The target is UDP-N-acetylmuramoyl-tripeptide--D-alanyl-D-alanine ligase from Betaproteobacteria.

Target sequence: MKFDAVIQGLQAFKPVARRGVRHQLRPELLLIDDTYNANPDSMRAGIDVLTSSRGPLVLIAGDMGEVGTRGAEFHQEIGLYAKEKGVGTLLACGDLMQNACSAFGSGARHYADLDTLCREAAETVRGMEAGTVLVKASNFMHFDRVVKAVLEALSDAAVSE

Starting minibinder: SRKERRRRLAKKLANILIFMIENGYYDEQYNFLKMFFLAAETPEEKEMYEDIKKRVLKFMAEHPQYKNLYEKTKKKLEELEASQ

Predicted complex (target, then binder):
């Protein structure tokens, strides 16, 4: 294998869309589009990345997959984890995410439907001068619509990494 | 200059690997580092591998959440380099 072939392979590497795609919304405001999928392990990893980023920290989350019969418990654990790690705001949609919001406590808001979450998330992020926002859910939640709403609301040039 | 162009390329490649790390592509980032090491034949290519490796490891070391990844990646690369 030639060194140039390794270079070309790396340069051609593209993450699956919605798997941690970064959008620089403002000079100090970053949105991470991780809406392709979510399970308990990947959600924890996403929260770890978020909470190592510059604050204020906003998690916009929908229901996780691969949870089986312990879905409520796994979502409670994620809400506690996000709070303990220093997430300041949790905006959520999905039946199971009610459990995460209850466990997170102060700073969490649960929305009954995705359209409402899209509007409220866009308004929240539009009002942020700085910080980091993570958007993550299982694929069936269609949280790519949340990212679209946020990008449209800012209308600034978004920087994709 | 050719040296400056190589340094800018190494930085660009390292940033792609860092992006992979930030997005959970841990095995893939290691596999690319391994491929750079194994494919490097000329002094310039070996220098570029070292530059890329240094930048990626520095990034991991600067971020506490990657402590375990840093230790694993560093150990794997040391073993690989010793086997050649």

All structures and binding changes here are computed predictions, not laboratory measurements.

## Candidate 1

The starting binder is the first reference. Its E22 forms a salt bridge with target R22, while R8 and N68 make no steady contact. What do R8E, E22K and N68V do together?

Prediction: The calculation favors this candidate, which becomes the reference. The binder shifts: K22 meets target D41 and S42, V68 packs against target E66, and E8 stays free. Binder I21 and G24 gain backbone hydrogen bonds to target N39 and N37. Lysine plausibly suits the acidic D41, but no single mutation can be credited.

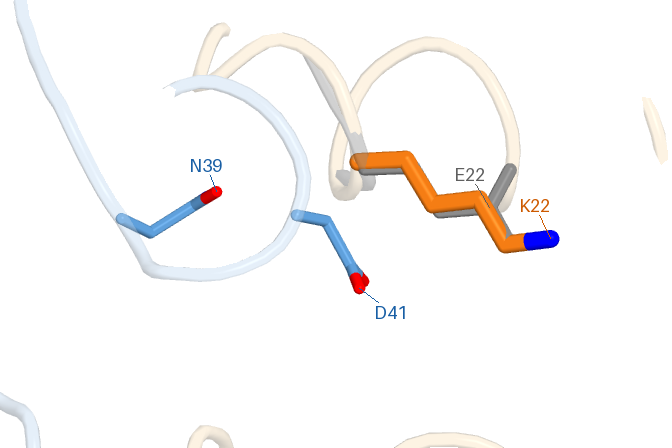
E22K near target N39 and D41, with the old binder overlaid on the new pose; old side chains are gray, new ones orange and target residues blue. The close-ups each come from a single predicted structure, whose polar contacts are dashed; only those that persist from model to model count as bonds in the text.

## Candidate 2

Binder K22 lies against target D41 and shares a backbone hydrogen bond with S42. How does K22H fare?

Prediction: It comes out behind. H22 bonds to target D34 and touches S42, but the pose moves and binder I21 and G24 lose their backbone bonds. Shorter and mostly neutral, histidine may complement D41 less well.

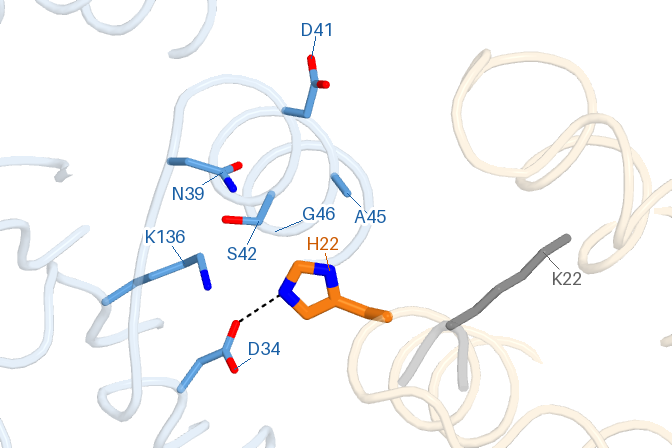
K22H amid target D34, N39, D41 and S42.

## Candidate 3

Binder I21 bonds to target N39, Y25 rests on target Y36, and Q65 engages target P40, D41 and F74. What follows from I21Y, Y25F and Q65A?

Prediction: A weaker binder is expected. In a shifted pose, F25 packs on target F13 and P15, while Y21 and A65 have no steady partners. The loss of several hydrogen bonds to target N37, N39 and D41 probably outweighs the new packing.

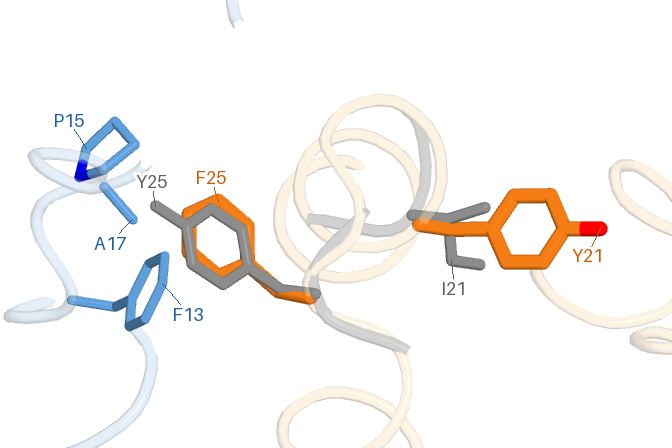
Y25F and I21Y with target F13, P15 and A17, the old binder overlaid on the new pose.

## Candidate 4

Binder K72, in helix 4, forms a salt bridge with target E66. What is the effect of K72Q?

Prediction: The calculation disfavors it. Neutral Q72 makes no steady contact, and the binder moves, giving up its backbone bonds to target N37 and N39. The charge pair likely helps hold the pose.

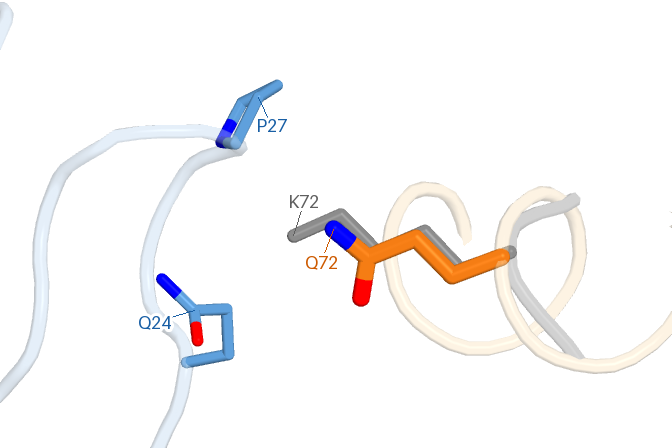
K72Q with target Q24 and P27, the old binder overlaid on the new pose.

## Candidate 5

Binder L17 touches target L10, F19 touches target P15 and A17, and Y25 touches target Y36. How do L17M, F19Y and Y25E compare?

Prediction: They fall behind the reference. M17 keeps its partner, Y19 only grazes P15, and E25 lies on target F13 and P15, a nonpolar surface that probably suits a carboxylate poorly. The pose shifts, breaking hydrogen bonds to target N37 and N39.

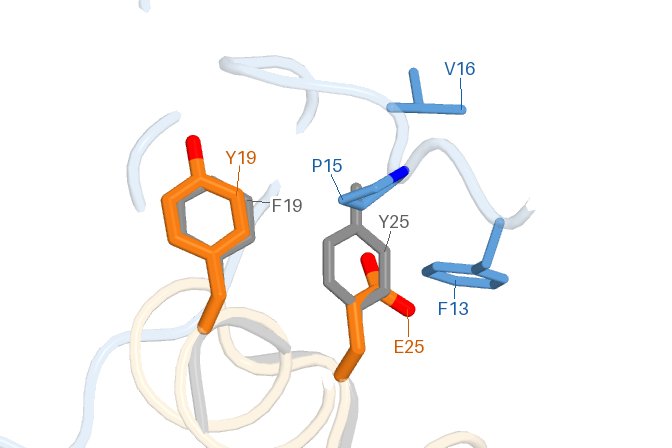
Y25E and F19Y with target F13, P15 and V16, the old binder overlaid on the new pose.

## Candidate 6

Binder Y49, in helix 3, just brushes target F3. What does Y49L do?

Prediction: A stronger binder is expected, and it becomes the reference. L49 touches F3 just as lightly, so the contacts do not explain the gain.

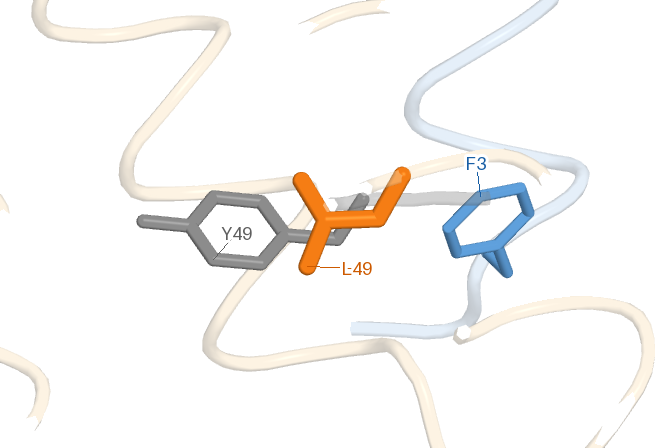
Y49L beside target F3.

## Candidate 7

Binder K67, in helix 4, has no steady target partner. What happens with K67E?

Prediction: This candidate comes out ahead and is carried forward. E67 packs on target G68 and hydrogen-bonds to both the backbone and side chain of T69. A carboxylate is a good acceptor for such a loop, which likely outweighs the packing lost between binder Y66 and target N39.

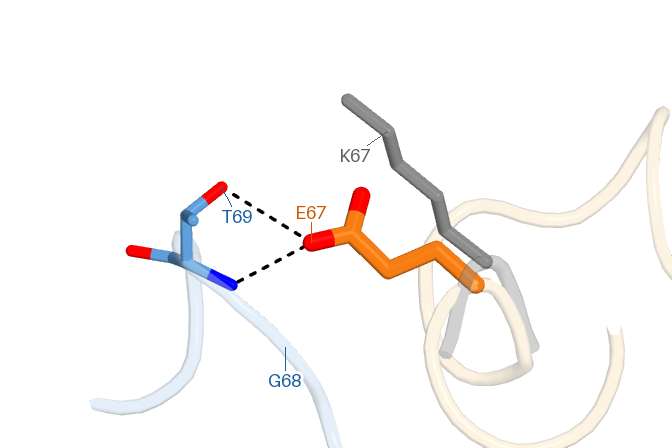
K67E beside target G68 and T69.

## Candidate 8

Binder K22 now only skims target N39, D41 and S42. What if K22E restores the original glutamate?

Prediction: The calculation strongly disfavors it. E22, which paired with target R22 in the starting pose, now sits near D41. Repulsion between the two acids is the likely cause, suggesting that charge matters even where contact is light.

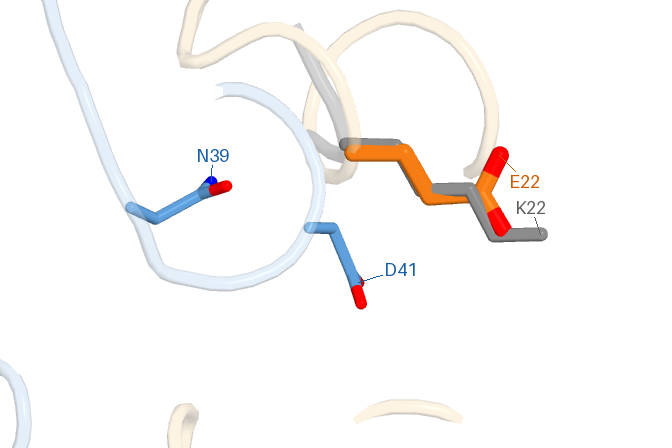
K22E near target N39 and D41.

## Candidate 9

Binder F19 rests on target P15, Y26 bonds to target N39, and F36 covers target F3, V6, I7 and L10. How do F19K, Y26F and F36L fare?

Prediction: A much weaker binder is expected. K19 scarcely reaches P15, F26 touches N39 but has no hydroxyl to bond with it, and the smaller L36 keeps only F3 and V6. Any of these losses could contribute.

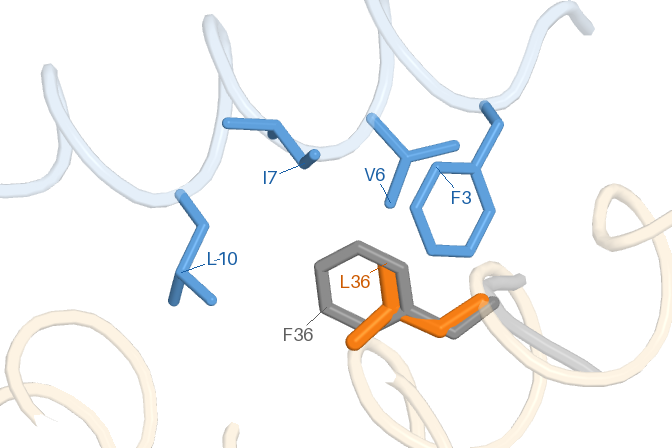
F36L with target F3, V6, I7 and L10.

## Candidate 10

Binder Y26 bonds to target N39, E45 packs on target F3, and Q65 bonds twice to target D41. What comes of Y26P, E45V and Q65R?

Prediction: The trio comes out far behind. R65 forms a salt bridge with D41, but P26 and V45 lose touch with the target. Proline may also disturb helix 2, and arginine's own effect cannot be separated.

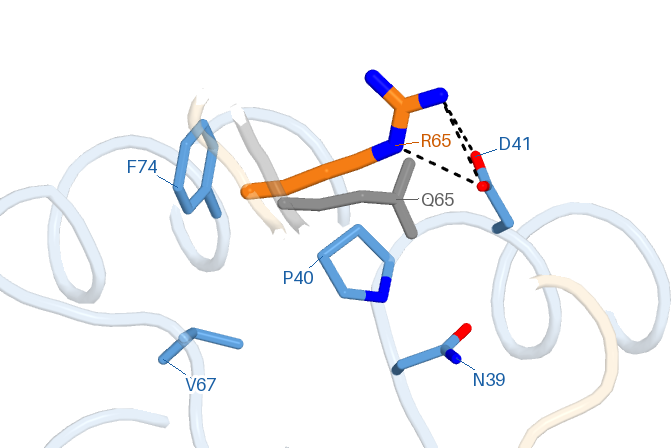
Q65R among target P40, D41 and F74.

## Candidate 11

Binder A39 touches target F3, Y66 bonds to target D41, and E67 holds target G68 and T69. What do A39G, Y66H and E67Q do?

Prediction: They are heavily disfavored by the calculation. H66 keeps the D41 bond, but Q67 disengages and G39 hardly reaches F3. Binder E45 also comes near target D4, a like charge. Losing the T69 bonds is one plausible cause.

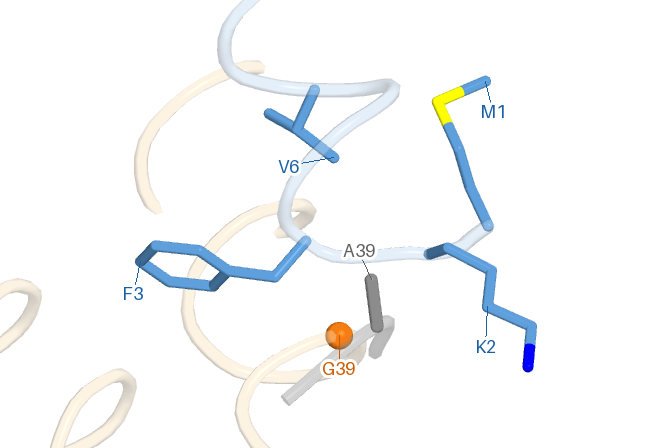
A39G near target M1, K2, F3 and V6.

## Candidate 12

Binder Y26, at the start of helix 2, hydrogen-bonds to target N39. What does Y26A do alone?

Prediction: Weaker binding is expected. A26 makes no steady contact and the other contacts hold, which points to the tyrosine itself as useful.

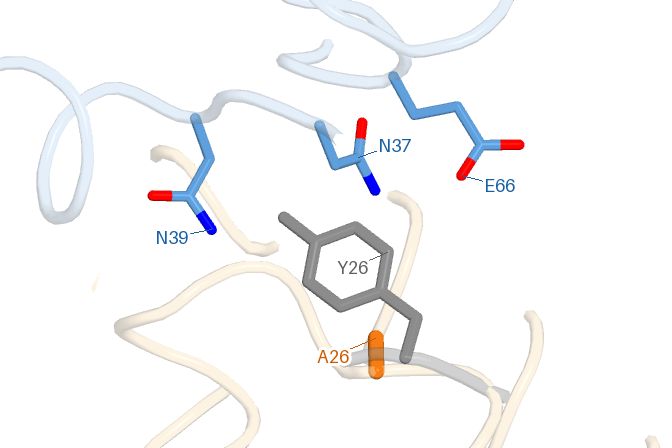
Y26A with target N37, N39 and E66.

## Candidate 13

Binder L13 packs on target I7, L10 and Q11, E67 bonds to target T69, and V68 touches target E66. How do L13F, E67D and V68F compare?

Prediction: They land far behind the reference. Both phenylalanines keep the earlier partners, while D67 has none. Aspartate retains the charge but may be too short to reach T69, although the bulkier rings could also cost something.

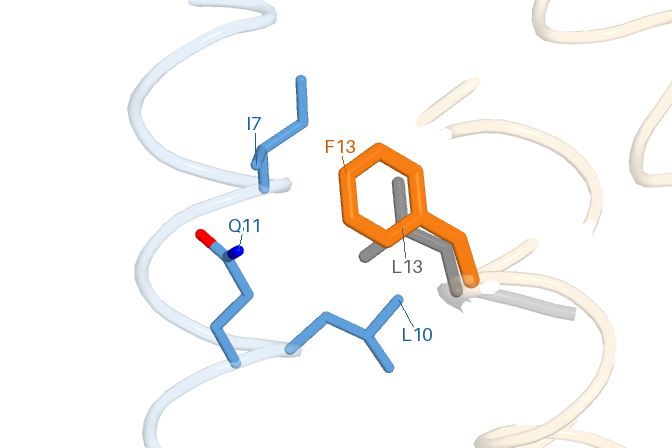
L13F against target I7, L10 and Q11.

## Candidate 14

Binder L13 spans target I7, L10 and Q11, K22 sits near target D41, and E28 bonds to target Y36. What follows from L13V, K22M and E28L?

Prediction: This is expected to be a far weaker binder. V13 no longer reaches Q11, uncharged M22 loses D41, and L28 trades the hydrogen bond for packing on target F13. The added nonpolar contact apparently cannot offset these losses.

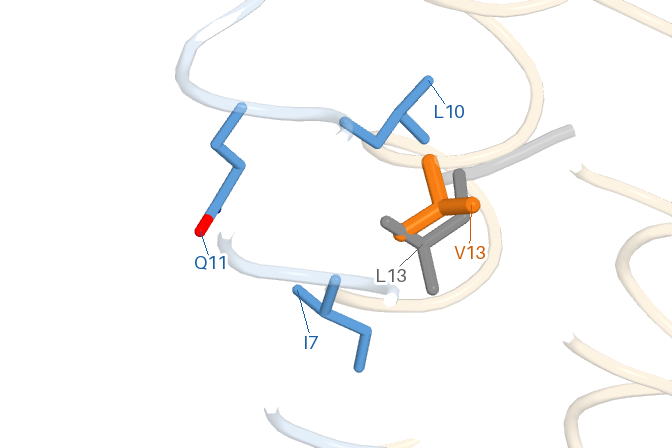
L13V against target I7, L10 and Q11.

## Candidate 15

Binder Y26 reaches target N39 with a hydrogen bond. How does Y26S, with its smaller hydroxyl-bearing side chain, fare?

Prediction: The calculation disfavors it by a wide margin. S26 makes no steady contact, binder Y25 leaves target F13, and binder Q65 loses its bond to the backbone of target D41. Like alanine, serine probably lacks the reach, and the extra losses may explain its larger penalty.

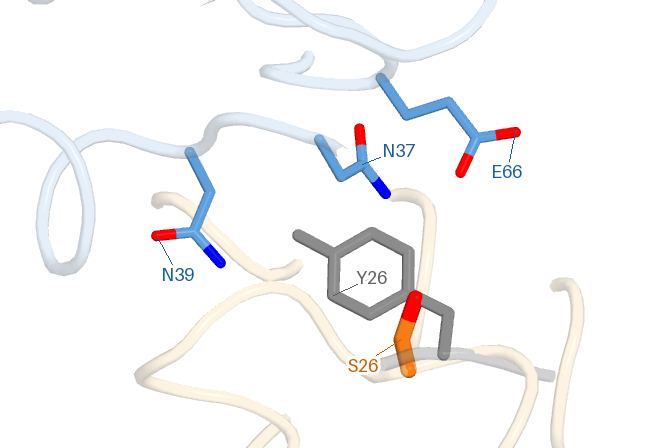
Y26S with target N37, N39 and E66.

## Candidate 16

Binder I21 and G24 make backbone bonds to target N39 and N37, and L49 brushes target F3. What happens with I21V, G24M and L49P?

Prediction: The candidate comes out far behind, and its placement on the target is too uncertain to read contacts from. Methionine might crowd the glycine loop, or proline might break helix 3.

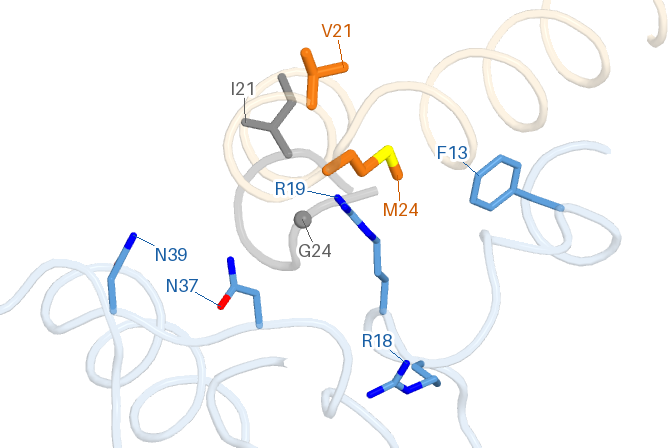
G24M and I21V with target F13, R18, R19, N37 and N39.

## What the predictions favor

The best design is candidate 7, carrying R8E, E22K, Y49L, K67E and N68V. It comes out far ahead of the start, with a confidently predicted interface.

Final sequence: SRKERRRELAKKLANILIFMIKNGYYDEQYNFLKMFFLAAETPEEKEMLEDIKKRVLKFMAEHPQYEVLYEKTKKKLEELEASQ

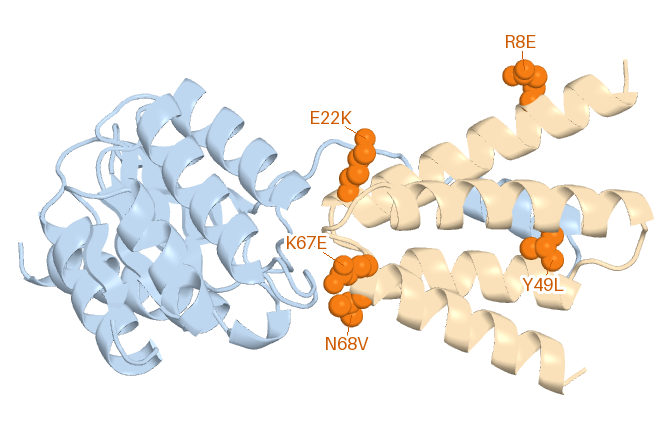
The final complex, with the target pale blue, the binder pale orange and side chains that differ from the start as orange spheres.

The favored design covers target F3, V6, I7, L10, F13 and P15 with nonpolar side chains, notably binder L13, I16, L17, F19, M20, F32 and F36. Those tested change only alongside other mutations, so their individual worth is uncertain. Leucine is preferred to tyrosine at binder position 49, for no evident reason.

The clearest preferences are polar. On the binder, the predictions favor lysine at 22 near target D41, tyrosine at 26 reaching target N39, glutamate at 67 for target T69, and lysine at 72 opposite target E66. Backbone bonds from binder I21 and G24 to target N39 and N37, and bonds from binder Q65 and Y66 to target D41, complete the network.

They weigh against an acid at binder position 22, small residues at 26 and loss of the positive charge at 72. Less certainly, they discourage shortening or neutralizing binder E67 and placing proline in the helices.